Binder variants against a Lachnospiraceae YopX domain protein

The target is a YopX protein domain-containing protein from Lachnospiraceae.

Target sequence: MRNITFAIYKGIEYSAGIKKDGRIVLRSEDDASKKEGFVEKEIGNNRIYIKYVQKDEIEEIYDKKTYAVYEGYKFIVVDETEKQILILTMNGDYQEWIRLGMECIDKGMYQKWINKNEAEIEVLKEKI

Starting minibinder sequence: KSEKEKRLEAILQQIRFMKLMIKYARRNYELSIKYNGEPDYSAELRLKRAEKELEEYIKKNLN

All structures and binding changes here are computed by a structure prediction model, and none is measured.

Round 1 tests D40W. Carrying this edit, the modelled complex appears less stable than that of the starting design. D40 sits in the loop between the binder's two helices, where it rests against target G17 and forms salt bridges with target K19 and R27. With tryptophan there, the model cannot place the binder reliably, perhaps because a bulky, neutral ring cannot pair with those positive charges. The starting design remains the current lead.

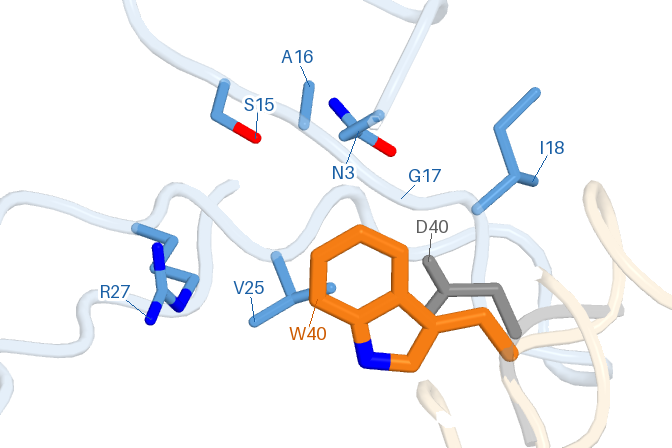
D40W near target G17, I18, V25 and R27, with the old side chain in gray, the new one in orange and target residues in blue. Only one of the repeated predictions is pictured each time, with dashes for its possible hydrogen bonds; the text counts only contacts that most of the models share.

In round 2, Y41L is predicted to enhance affinity for the target. At the start of helix 2, Y41 makes a backbone-to-backbone hydrogen bond with target I18 and lies against target K19 and K20. Leucine keeps the hydrogen bond and the K20 contact but leaves K19. The aromatic ring seems dispensable, though the contacts do not explain the gain. Y41L is carried forward.

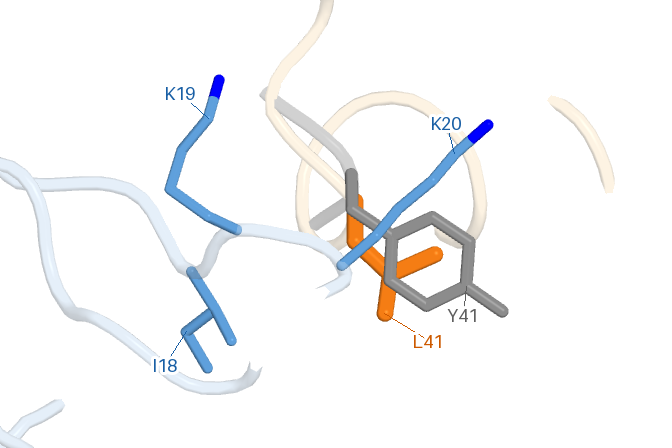
Y41L beside target I18, K19 and K20.

A quick pass on D40T in round 3 predicts that it badly hurts binding. The binder is left without a trustworthy docked position. Threonine is close to aspartate in size but uncharged, which suggests that losing the salt bridges to target K19 and R27 matters even without added bulk. D40 stays.

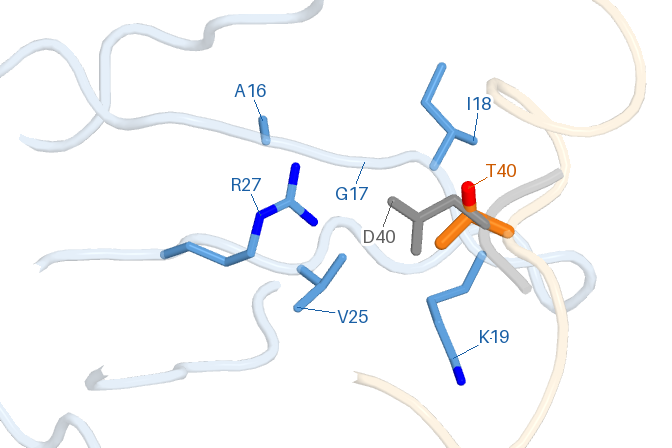
D40T with target G17, K19 and R27 nearby.

Round 4 is E38R, and its predicted affinity is severely compromised. In the current lead, loop residue E38 lies against target K19, forming a salt bridge and a backbone hydrogen bond with it. The arginine variant yields no dependable complex, plausibly because it brings a positive charge up to that lysine. The edit is dropped.

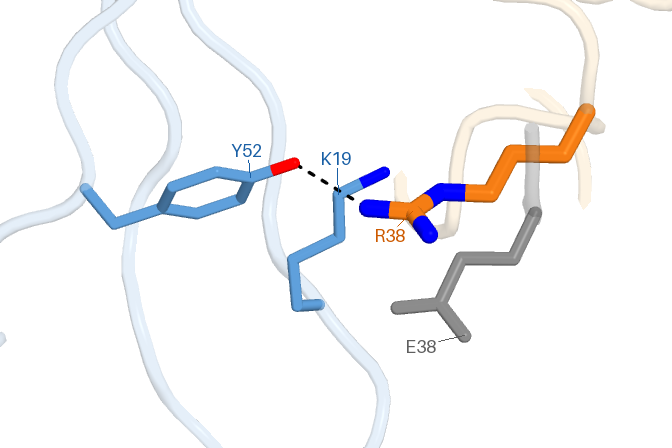
E38R alongside target K19 and Y52.

The round 5 entry, Y35D, shows essentially no change in predicted binding from the current lead. At the end of helix 1, Y35 nestles against target R27, I43 and I48. Aspartate instead contacts target R27 and I50 and forms a salt bridge with that arginine. Meanwhile, binder N36 loses its hydrogen bond to target R27, and binder E38 its salt bridge to target K19. Gains and losses may cancel, and Y35 is retained.

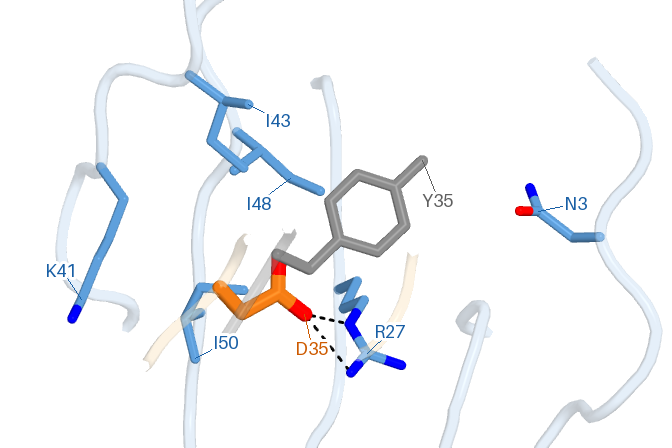
Y35D among target R27, I43, I48 and I50.

Carrying N36F in round 6, the modelled complex appears less stable than the current lead. Loop residue N36 trades its hydrogen bond to target R27 for a ring spread across target N3, S15, A16, G17, V25 and R27. Other contacts shift: binder Y35 gains target N3 but loses K41 and I48, and binder N28 leaves target I4. Accommodating the ring may cost more than its packing returns, and N36 stays.

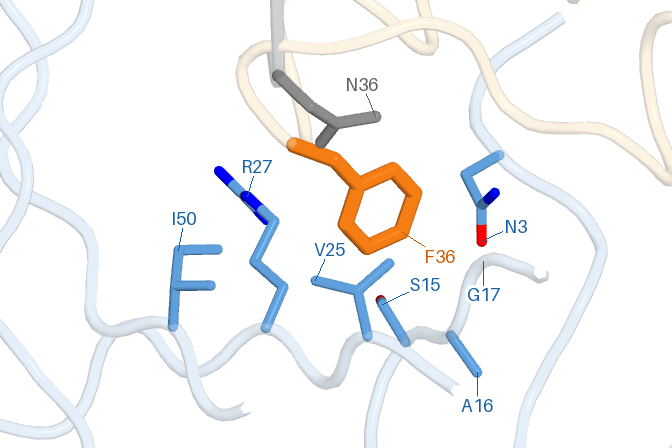
N36F near target N3, G17, V25 and R27, with the old binder laid onto the new pose.

Round 7 repeats D40W, now on the Y41L background, and it is predicted to reduce affinity sharply. As before, no reliable binding mode emerges once the aspartate bridging target K19 and R27 is gone. Leucine next door does not make the tryptophan tolerable, and the current lead stands.

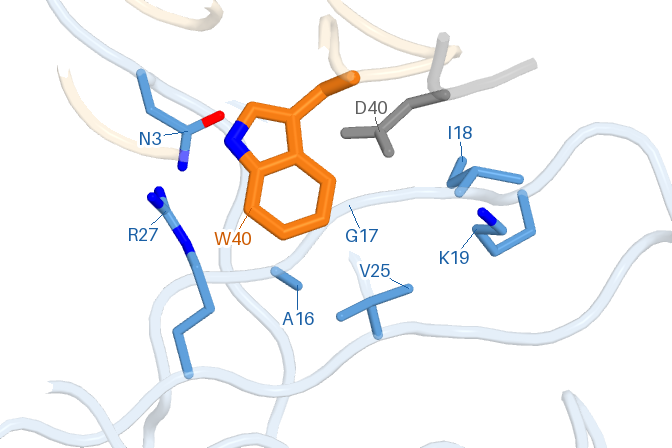
D40W on the Y41L background, near target G17, K19 and R27.

A quick pass on S42N in round 8 predicts that it helps binding. Early in helix 2, S42 touches target I18 and hydrogen bonds to its backbone through both main chain and side chain. Asparagine gives up the main-chain bond, keeps the rest and adds a hydrogen bond to target T5. Its longer amide side chain probably helps by spanning I18 and T5. The current lead becomes Y41L/S42N.

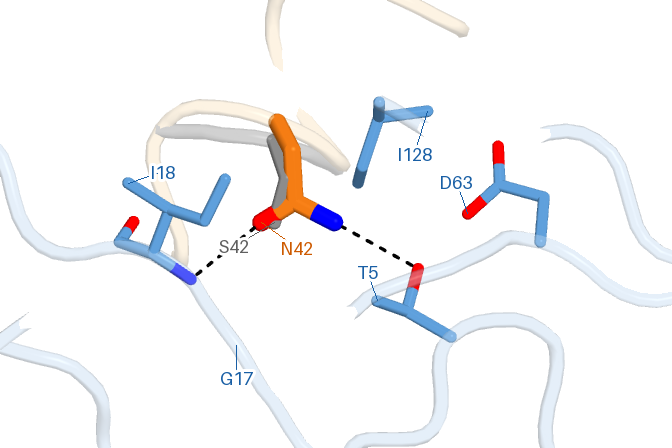
S42N with target T5, I18 and D63.

For P39D, in round 9, expected affinity is heavily compromised. Loop residue P39 hydrogen bonds to target K19 through its backbone. Aspartate forms a salt bridge with K19 and a hydrogen bond to the backbone of target K20. Despite further new contacts nearby, binder D40 loses target G17 and K19, and binder N42 loses its bond to the target I18 backbone. The new acid may compete with D40, or the loop may need proline's rigidity. P39 is kept.

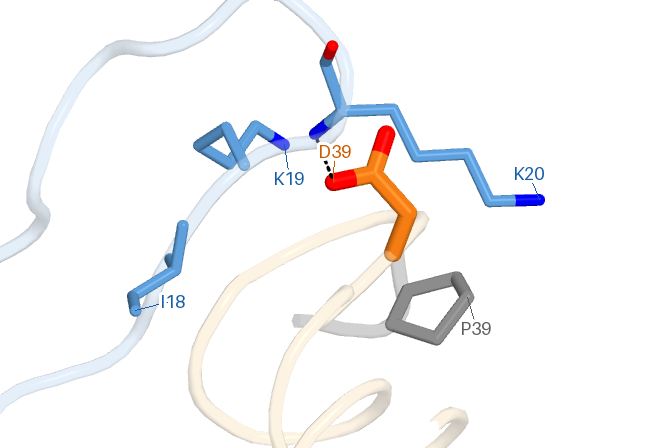
P39D next to target I18, K19 and K20.

The entry for round 10, Y35I, is a large predicted regression from the current lead. Isoleucine still meets target R27 and I48 and gains a backbone hydrogen bond to target K41, but it misses target I43, and binder N28 leaves target I4. Aspartate also lost I43 without a net penalty, so that loss alone is a poor explanation. Isoleucine's branching near the backbone may suit this helix end badly. Y35 remains.

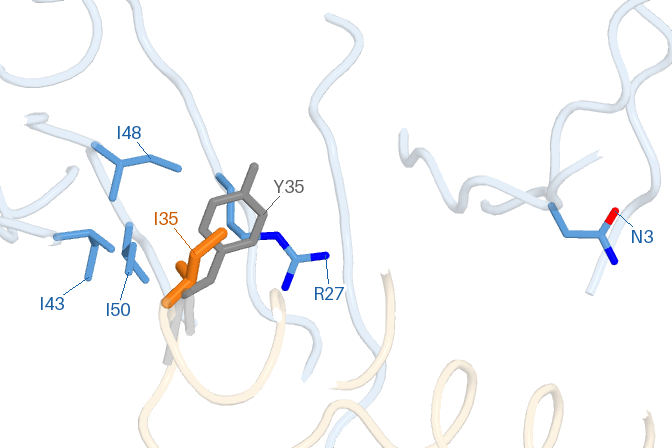
Y35I amid target R27, I43 and I48.

With N42I in round 11, the computed complex appears far less stable than the current lead. The binder's placement becomes uncertain. An isoleucine side chain cannot hydrogen bond to target T5 or the I18 backbone, so this site likely needs a polar group, which serine and asparagine both supply. N42 is retained.

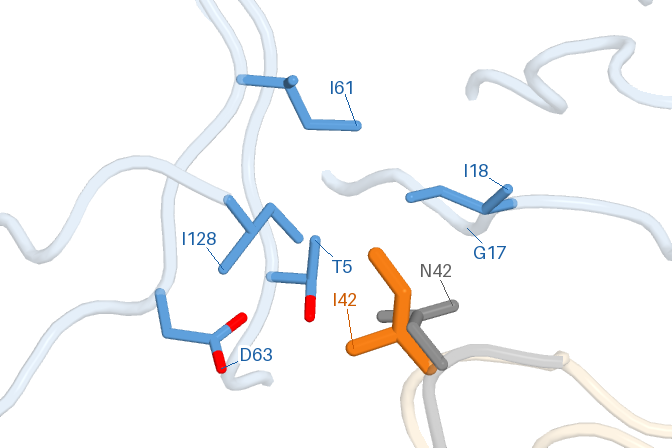
N42I near target T5, I18 and D63, with the variant laid onto the earlier design's pose.

In round 12, R46M is modelled as a strongly affinity-reducing edit. From helix 2, R46 leans on target I4, hydrogen bonds to target T5 and forms a salt bridge with target D63. Methionine exchanges all of this for contact with target N3, and binder N28 also loses target I4. A long side chain without the charged tip is apparently not enough, so R46 stays.

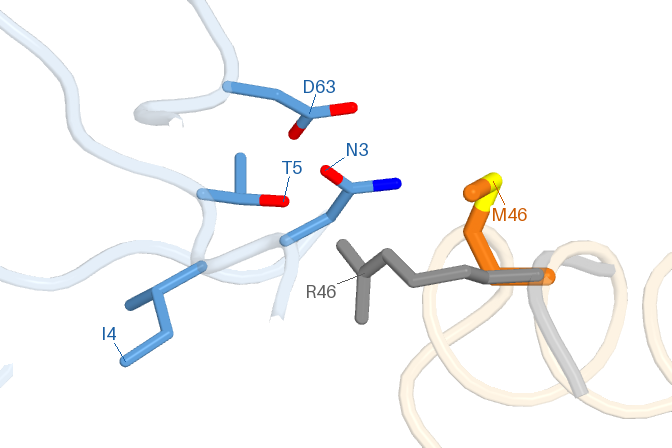
R46M facing target N3, I4, T5 and D63.

A quick pass on L41D in round 13 predicts much weaker binding. Aspartate keeps the backbone bond to target I18 and touches target K19 and K20, much as tyrosine did. Farther off, binder R16 loses its salt bridge with target D106, and binder F17 loses contact with target L88. The local contacts do not explain the drop, though the distant losses hint at a shift of the whole binder. L41 is kept.

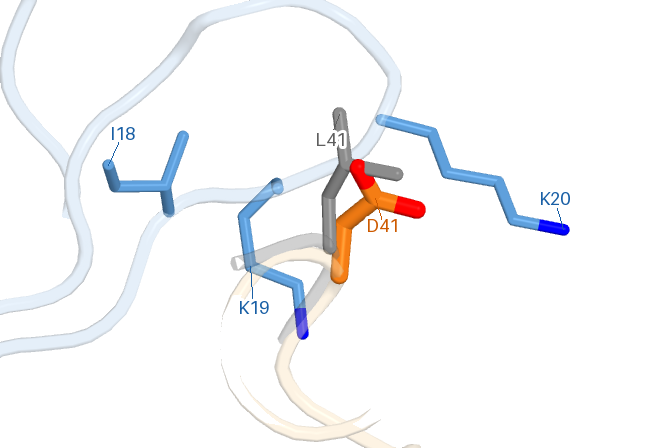
L41D alongside target I18, K19 and K20.

Round 14 is Q14Y, and its computed affinity is about unaltered. This helix 1 position only grazes target M90, whether it holds glutamine or tyrosine, so the larger ring probably has little to engage. The edit is not carried forward.

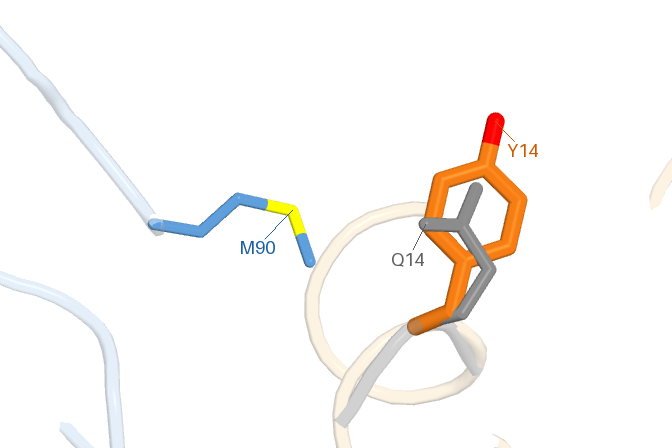
Q14Y and target M90.

The round 15 entry, N36D, is a predicted improvement on the current lead. Asparagine hydrogen bonds to target R27, whereas aspartate forms a salt bridge with target K19 and sits against target Y52, hydrogen bonding to it. Binder E38 loses its own salt bridge to K19, but the exchange seems worthwhile, perhaps because it adds negative charge beside a basic patch without adding bulk. The current lead becomes N36D/Y41L/S42N.

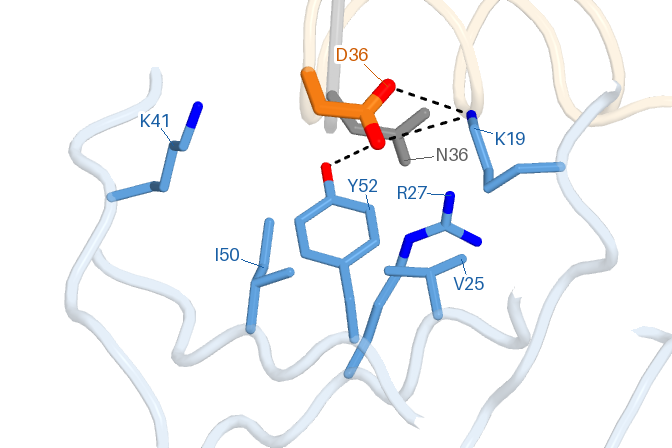
N36D with target K19, R27 and Y52.

Carrying Q13M in round 16, the modelled complex appears about as stable as the current lead. In helix 1, Q13 touches target M90 and hydrogen bonds to the backbones of target M90 and G108. Methionine rests against both without those bonds, and binder R16 gains contact with target K107. Packing may make up for the lost polar contacts. Q13 stays.

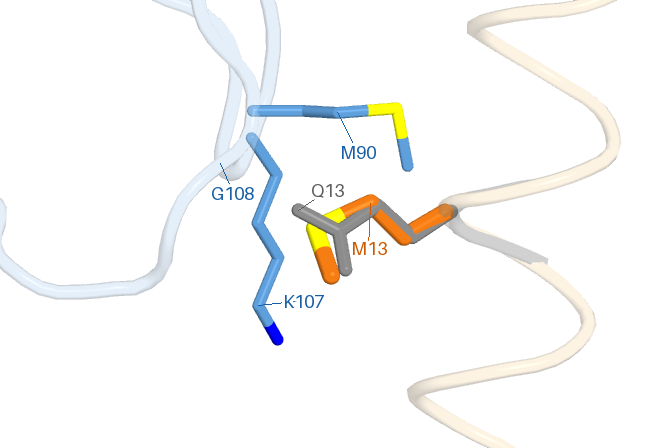
Q13M beside target M90, K107 and G108.

In round 17, D36G is predicted to reduce affinity. Glycine loses the contacts with target K19 and Y52 and only brushes target K41, while binder R27 slips away from target M1. The missing carboxylate is a likely cause, and a more flexible loop may add to it. D36 is retained.

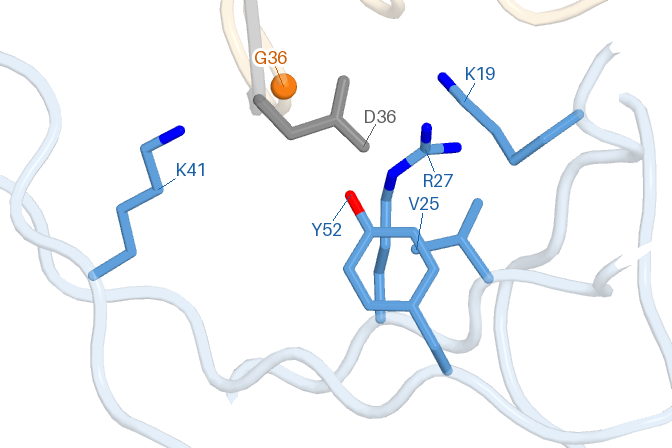
D36G near target K19, K41 and Y52.

The best design overall is N36D/Y41L/S42N, which has a confidently modelled interface and far better predicted binding than the start.

Final sequence: KSEKEKRLEAILQQIRFMKLMIKYARRNYELSIKYDGEPDLNAELRLKRAEKELEEYIKKNLN

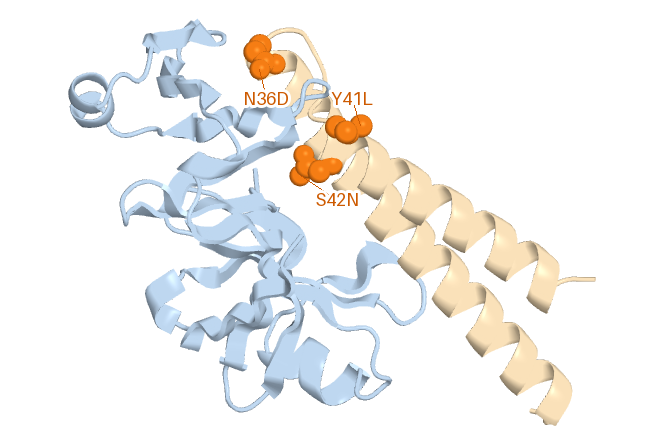
The whole final complex, with the target in pale blue, the binder in pale orange and the N36D/Y41L/S42N side chains as orange spheres.

The predictions favor a binder that presents an acidic loop to target K19 and R27, with aspartate at 36 and 40, glutamate at 38 and proline at 39. Placement of the charge matters, since aspartate at 39 or 41 fares much worse. In helix 2, they favor leucine at 41, with its backbone bonded to target I18, asparagine at 42 to link target I18 and T5, and arginine at 46 to reach target D63.

In helix 1, position 35 accepts tyrosine or aspartate but not isoleucine, position 13 accepts glutamine or methionine, and position 14 seems peripheral. Binder F17, L20 and Y24 cover a hydrophobic surface formed by target I76, V78, L88, M90 and M109, although no round tests them. The edits to avoid are those that remove the charge at 40 or 46, reverse it at 38, put isoleucine in place of the polar group at 42, or leave 36 with a large ring or no side chain.